The surface this nanobody covered was mostly helical, a stretch of hydrophobic side chains interspersed with glutamates and glutamines. It belonged to an RNA polymerase alpha subunit C-terminal domain-containing protein from Bacteroidota. Nothing was measured in a lab: every structure was predicted, and every outcome was judged from the computed interface.

Target sequence: MQDPEYILQLGLAELTASDLFKNTALAMGFENLGEMLQVKIIEMQNLEGFTFRWLEDYMQVLERYGLLDRV

Starting nanobody: QVQLVESGGGLVQTGDSLRLSCAASGRTSSLEAMGWFRQAPGKERELVAAIIFGFPKNYYADFAKGRFTISRDNAKNMLYLRMSSLKPEDTAVYYCAAVKNILGVFLPRYYDYWGQGTQVTVSS

Predicted starting complex, target first:
């Protein structure tokens, strides 16, 4: 069982997620999901690398770790 | 609360065009996206297209690209789906839906509000 607070602090490279998600999120300047959840999606769309495909991958990561309800 | 009412479905022939409409009422200011889903008999509901409020481009499923256009009239609180070059495989119940959280836009279980559905049947 993975504690949500632990997952929020886990480095993005350590997540079970697509390379597209991890590499893009890291290039955007995020270190973990906790930081990403503090940013509204409407504001993320202005970041380099943002696509609907990446957003879909981000949503899948949040669902995988049970975090989609925290947004 | 938000209420969604679809209209515009019907029986058409292969190659025809059809425009679906969805009237939204209630507290629509809380919504972050609206979309159209479809469900054929025995299949799961699938996203057709979505408008994410504030995004410059709309989302389209691969099967819809080039044939379907989603649009919104903010003044009238109307969502539309114009479907052209219809094929028998487009036969389904089409649902208007709305979601308060943009991160749920791709999954039907996260949509907060649903219309009753409107049947589209495309004959050979």
């Amino acid at each position: 069982m993975q504690d949500p607070e632990y997952i929020l602090q886990l480095g993005l490279a350590e997540l079970t997620a697509s390379d597209l998600f991890k590499n893009t999120a890291l290039a955007m300047g995020f270190e973990n999901l906790g930081e990403m959840l503090q940013v509204k999606i409407i504001e993320m769309q202005n970041l380099e690398g943002f696509t609907f495909r990446w957003l879909e991958d981000y949503m899948q990561v949040l669902e995988r770790y049970g975090l989609l309800d925290r947004v | 609360q938000v209420q969604l009412v679809e209209s515009g479905g019907g029986l058409v022939q292969t190659g025809d065009s059809l425009r679906l409409s969805c009237a939204a009422s209630g507290r629509t200011s809380s919504l972050e996206a609206m979309g159209w889903f479809r469900q054929a008999p025995g299949k799961e509901r699938e996203l057709v297209a979505a408008i994410i409020f504030g995004f410059p481009k709309n989302y389209y499923a691969d099967f819809a690209k080039g044939r379907f256009t989603i649009s919104r009239d903010n003044a009238k609180n109307m969502l539309y789906l114009r479907m052209s070059s219809l094929k028998p495989e487009d036969t389904a119940v089409y649902y208007c839906a709305a979601v308060k959280n943009i991160l749920g836009v791709f999954l039907p279980r996260y949509y907060d509000y649903w219309g009753q559905g409107t049947q589209v049947t495309v004959s050979s």

Numbering runs sequentially along each chain and follows no antibody scheme. At the start, the binder's CDR2 loop lay against target I41, I42, Q45, F50 and F52, while CDR3 reached from target I41 across L55, M59 and E63 to V71. This design was the first lead, and each variant was built on the lead of the moment.

## Variant 1: position 102

In CDR3, I to V at position 102 shortened a side chain that rested on target I41. The modeled complex suggested essentially no change in binding, so the starting design stayed. Valine still reached I41, which may explain the tolerance, although binder I52 lost contact with target F52.

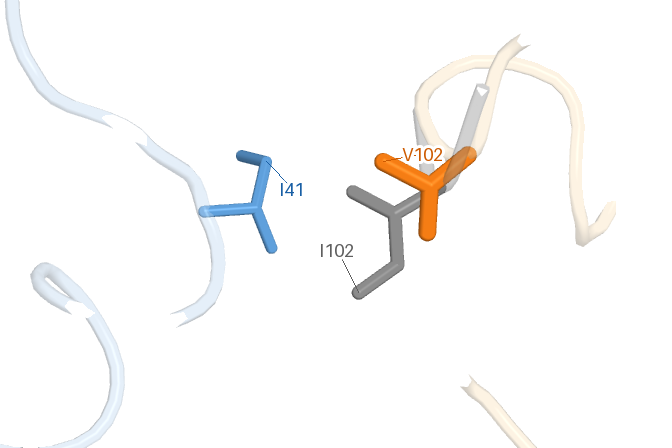
I to V at position 102 beside target I41, with the old side chain gray, the new one orange and the target blue. Throughout, dashed lines are the polar contacts of just the one model drawn; the text goes by what most predictions agree on, which may be fewer bonds.

## Variant 2: positions 103 and 107

This variant combined L to R at position 103 with L to F at position 107. L103 had touched target I41, Y58, L62 and V71, and L107 had touched target M59.

With both in place, predicted binding was far stronger, and this became the current lead. R103 lay along target M59 and L68 and hydrogen-bonded to the R70 backbone, while F107 spread over target M59, Q60, E63 and L68. The broader ring and the new hydrogen bond could each have helped.

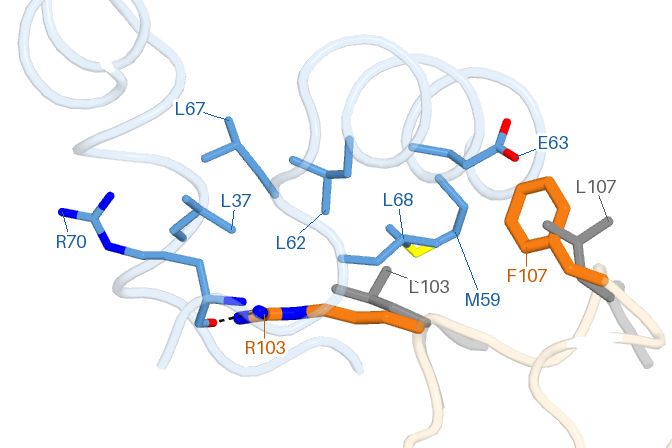
L to R at position 103 and L to F at position 107, among target residues including M59, E63, L68 and R70.

## Variant 3: positions 54 and 55

Next came G to W at position 54 and F to L at position 55. The G54 backbone had hydrogen-bonded to target Q45, and F55 had nestled among target I41, I42, Q45, F50, F52 and L55.

The computed verdict was strongly destabilizing, and the pair was dropped. The binder could not be placed reliably. Tryptophan may have crowded the loop, or leucine may have underfilled the ring's site.

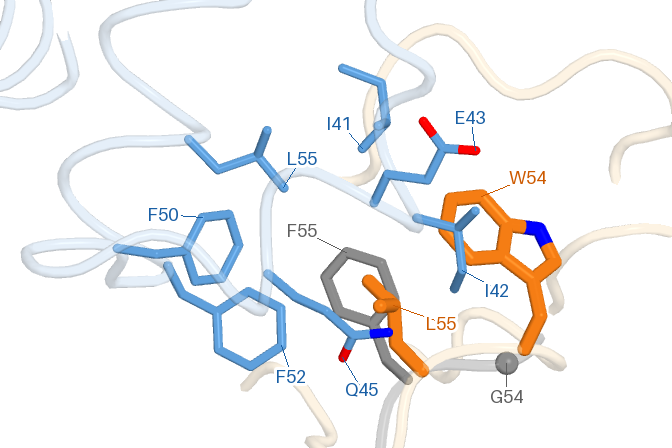
G to W at position 54 and F to L at position 55, overlaid on the earlier pose near target I41, I42, Q45 and F52.

## Variant 4: positions 55 and 107

F to R at position 55 and F to I at position 107 replaced the rings lying against the target's F52 and M59 patches, respectively. Predicted affinity fell sharply, and the current lead stayed. No trustworthy arrangement emerged, but putting a charge among hydrophobic residues and shrinking the side chain at 107 were both plausible costs.

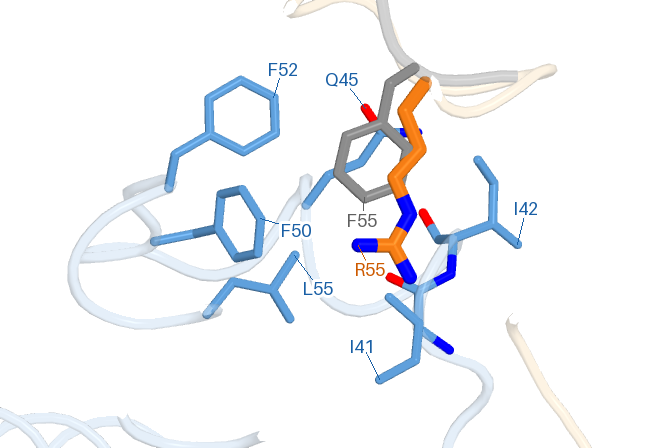
F to R at position 55, with target I41, I42, Q45, F50, F52 and L55.

## Variant 5: position 56

P to T at position 56 changed a CDR2 residue that only grazed target Q45. The mutation was expected to strengthen the complex and was carried forward.

The T56 backbone now hydrogen-bonded to Q45. Proline lacks an amide hydrogen and restricts the chain, so removing it probably enabled that bond. Binder R103 also traded its contacts with target M59 and R70 for D69 and V71.

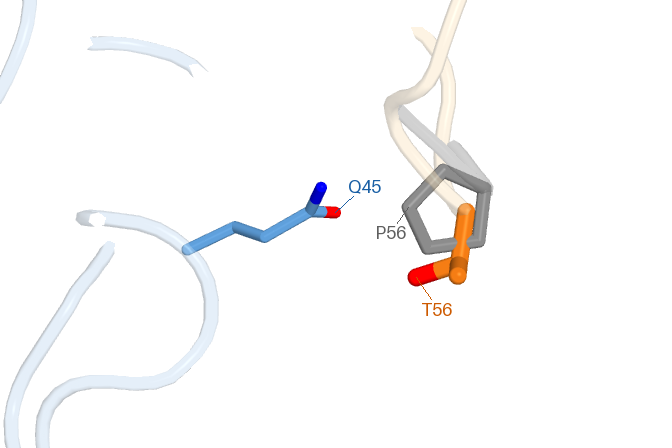
P to T at position 56, beside target Q45.

## Variant 6: positions 57 and 101

K to R at position 57 came with N to H at position 101. The old residues had lightly brushed target F52 and V71, respectively. Modeling suggested about the same binding as the current lead, and neither was kept. R57 remained marginal and H101 made no lasting contact, so there was apparently little at stake.

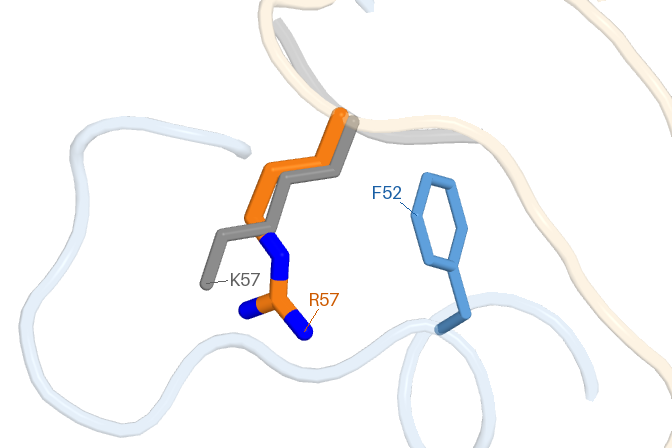
K to R at position 57, near target F52.

## Variant 7: position 55

F to N at position 55 put a small amide where the ring had met target I41, F50, F52 and their neighbors. With asparagine there, predicted binding was far weaker, and the current lead held. The complex had no dependable geometry. As the only mutation, it pointed to a need for a large hydrophobic surface here.

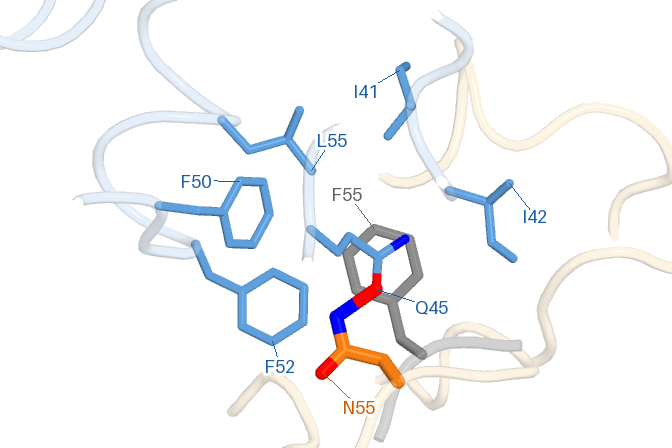
F to N at position 55, with target I41, I42, Q45, F50, F52 and L55.

## Variant 8: positions 57 and 109

This variant paired K to D at position 57 with R to K at position 109. K57 had skimmed target F52, and R109 had formed a salt bridge with target E63.

The prediction was stabilizing, making this the current lead. D57 still only skimmed F52, and K109 kept the bridge. Elsewhere, binder Y110 gained a hydrogen bond to target E63 and binder I52 regained target F52, though binder K65 came near the like-charged target R53. The mutated residues' own contacts did not explain the gain, which may have been indirect.

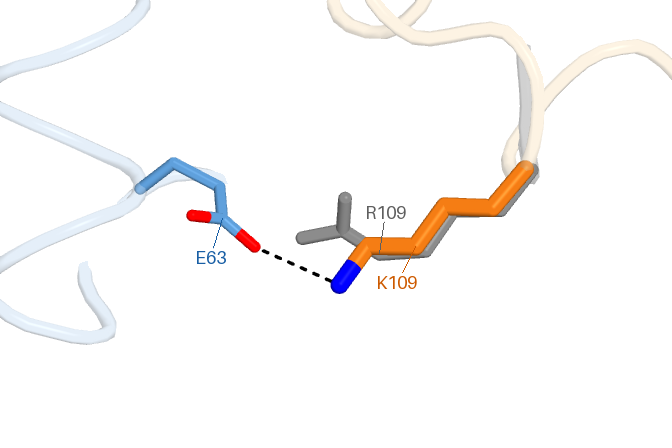
R to K at position 109, beside target E63.

## Variant 9: positions 54 and 107

G to S at position 54 accompanied F to L at position 107. G54 had bonded through its backbone to target Q45, and F107 had covered target M59, Q60, E63 and L68.

Predicted affinity dropped steeply, and both were discarded. S54 kept the bond and touched target I42, which binder F55 lost, while L107 scarcely reached target E63. Reduced coverage at 107 was a likely cause, but serine may also have disturbed CDR2.

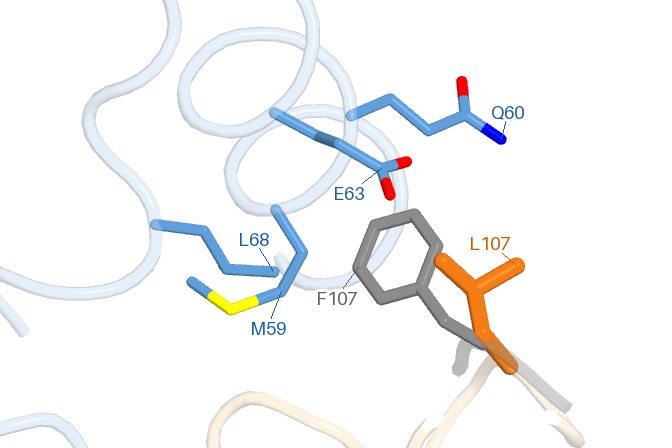
F to L at position 107, with target M59, Q60, E63 and L68.

## Variant 10: positions 55 and 103

Here the mutations were F to Y at position 55 and R to N at position 103. F55 had occupied the target's F52 patch. R103 had lain along target L68, D69 and V71, hydrogen-bonding to the D69 backbone.

The pair was expected to weaken the complex and was left behind. Y55 preserved the ring's contacts and added a hydrogen bond to the target I41 backbone. N103 bonded to the target L68 backbone but packed only against V71. Its shorter reach, or the cost of burying tyrosine's hydroxyl, could have been responsible.

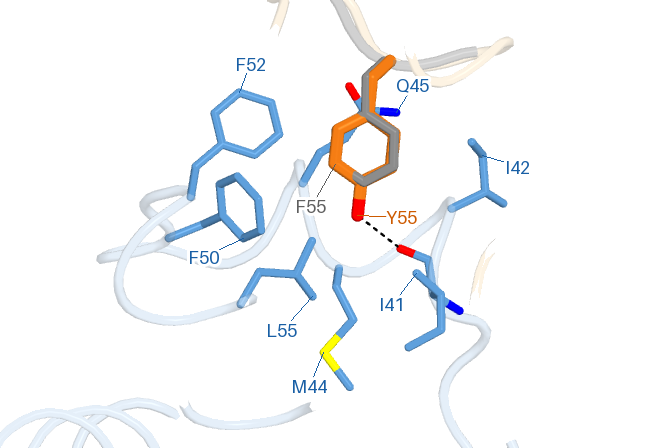
F to Y at position 55, among target residues including I41, Q45, F50 and F52.

## Variant 11: position 59

Y to F at position 59 removed the hydroxyl from a residue that leaned on target F52 and hydrogen-bonded to E56. The modeled complex suggested similar binding, so the current lead remained. F59 kept the ring contact, implying that the hydrogen bond added little.

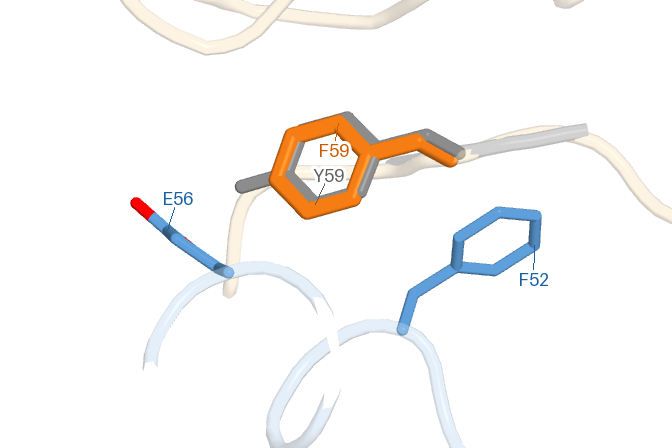
Y to F at position 59, with target F52 and E56.

## Variant 12: position 106

F to M at position 106 replaced a CDR3 ring seated on target L55, E56 and M59. With methionine in place, predicted binding was much weaker, and F106 was retained. M106 touched only L55, and binder Y59 lost its bond to target E56. A flexible hydrophobic chain apparently could not stand in for the broad ring.

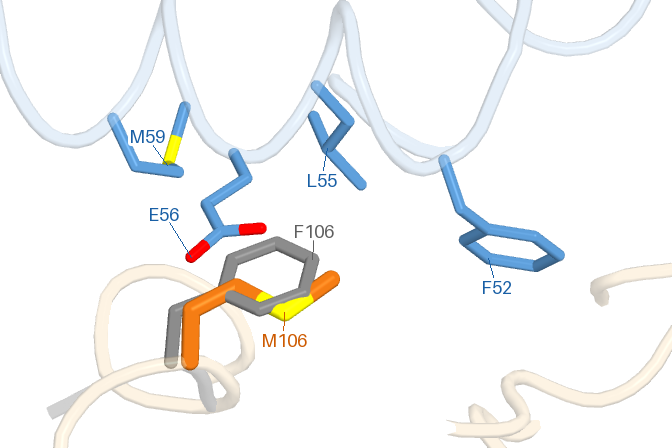
F to M at position 106, with target F52, L55, E56 and M59.

## Variant 13: position 56

T to R at position 56 altered a residue whose backbone bonded to target Q45. The computed verdict was neutral, and threonine stayed. R56 kept that bond, packed against Q45, and added hydrogen bonds to the Q45 backbone and target N46. These may only have repaid the cost of immobilizing arginine and stripping away its water.

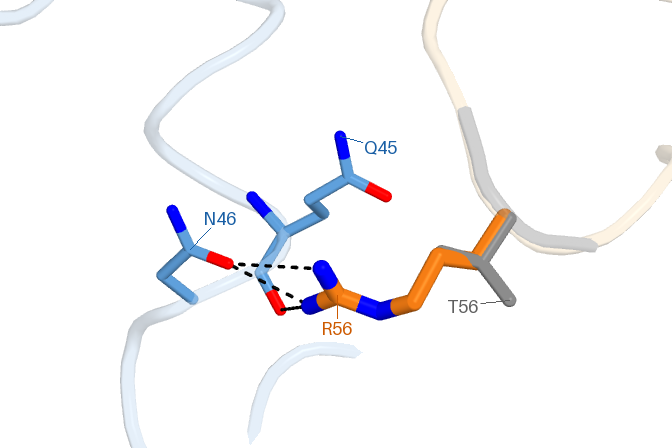
T to R at position 56, with target Q45 and N46.

## Variant 14: positions 99 and 102

V to I at position 99 was tried with I to V at position 102. V99 had made no consistent target contact, and I102 had touched target I41.

Predicted affinity stayed about level, leaving the current lead in place. I99 still lacked a steady partner and V102 still met I41. Among other changes, binder D62 lost a salt bridge to target R53, perhaps offset by binder K65 no longer sitting near that arginine.

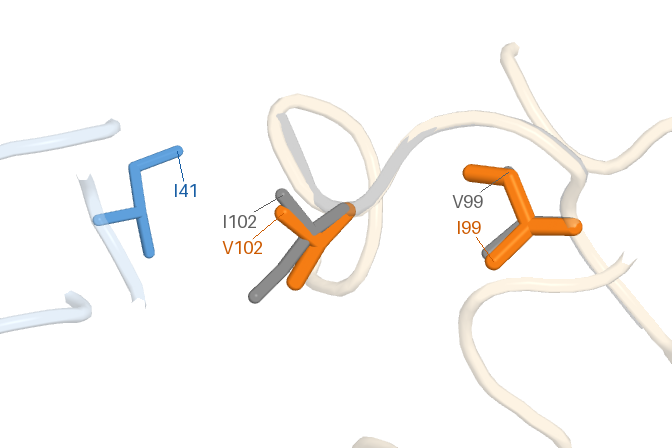
V to I at position 99 and I to V at position 102, with target I41.

## Variant 15: positions 52 and 106

I to M at position 52 came with F to R at position 106. Binder I52 had touched target F52, and F106 had covered target L55, E56 and M59.

The mutations were expected to weaken the complex greatly and were not kept. The binder shifted, with M52 still on target F52. R106 formed a salt bridge with target E56 but left L55 and M59, probably a poor exchange for hydrophobic packing, though M52 may have contributed.

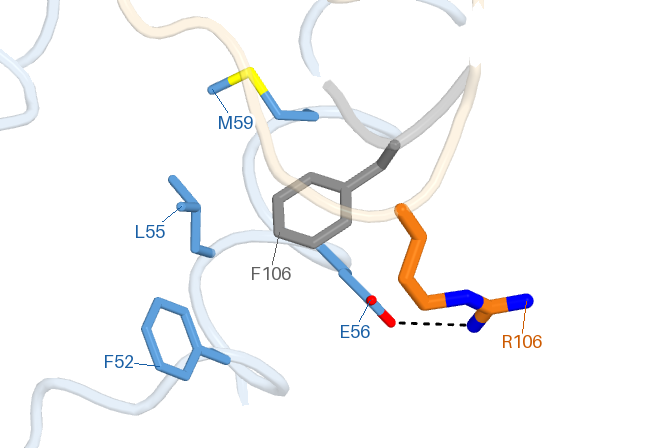
F to R at position 106, with target F52, L55, E56 and M59.

## Variant 16: positions 56 and 103

T to P at position 56 and R to L at position 103 restored two starting residues. T56 had bonded to target Q45, and R103 had engaged target L68, D69 and V71.

Modeling suggested far looser binding, so the current lead stood. P56 merely grazed Q45, and L103 settled against target I41, M59, L62 and V71. Both positions lost hydrogen bonds, which leucine's packing seemingly could not make up for.

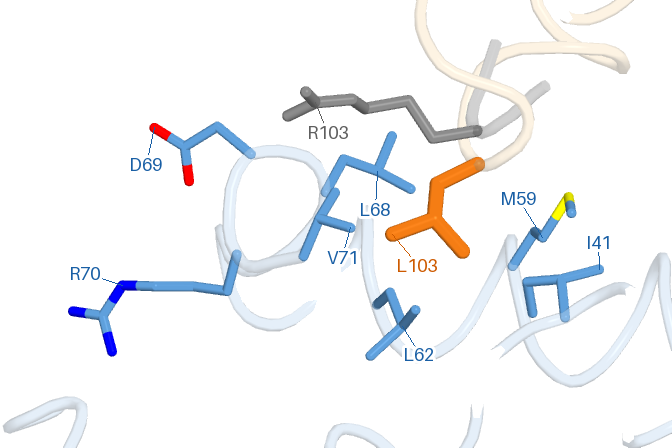
R to L at position 103, among target residues including I41, L62, D69 and V71.

## Variant 17: positions 57 and 106

D to Y at position 57 was combined with F to N at position 106. D57 had hardly touched target F52, whereas F106 had rested on target L55, E56 and M59. With both in place, predicted binding was far weaker, and the variant was dropped. Its placement was too uncertain to read contacts, but the outcome fitted the other losses of the ring at 106.

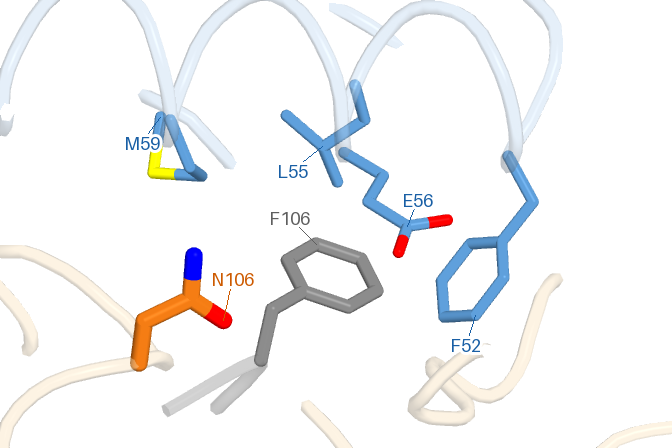
F to N at position 106, with target F52, L55, E56 and M59.

## What the predictions favored

The best design was variant 8, predicted to bind far better than the start, with a confidently modeled interface. It carried P to T at position 56, K to D at position 57, L to R at position 103, L to F at position 107 and R to K at position 109.

Final nanobody: QVQLVESGGGLVQTGDSLRLSCAASGRTSSLEAMGWFRQAPGKERELVAAIIFGFTDNYYADFAKGRFTISRDNAKNMLYLRMSSLKPEDTAVYYCAAVKNIRGVFFPKYYDYWGQGTQVTVSS

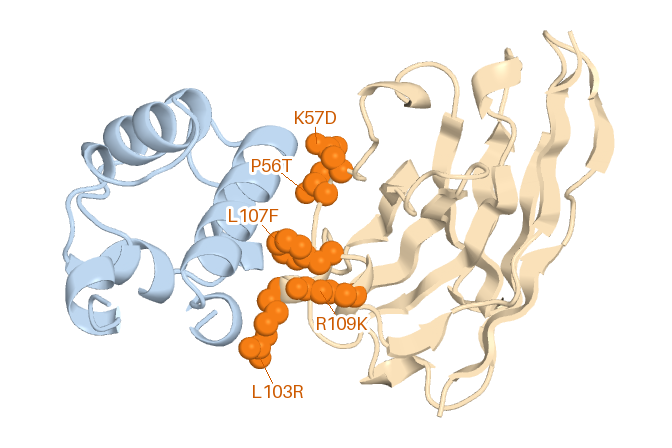
The whole final complex, with the target pale blue, the binder pale orange and side chains that differ from the start as orange spheres.

Above all, the predictions favored aromatic rings on the target's hydrophobic patches: binder F55 against target I41, F50 and F52, and binder F106 against target L55 and M59. Binder F107, spanning target M59 to L68, and a long R103 able to bond to the target's C-terminal backbone also appeared valuable, though both were changed only in pairs.

Around that core, the favored design had a non-proline residue at binder position 56 to bond with target Q45, and a positive charge at 109 facing target E63. Glycine remained the cautious choice at binder position 54, while 59 and 102 tolerated conservative mutations. The changes to avoid were non-aromatic replacements at 55 or 106, and probably smaller side chains at 107. Extra hydrogen bonds or salt bridges did not reliably improve predicted binding, least of all when they came at the expense of a well-seated ring.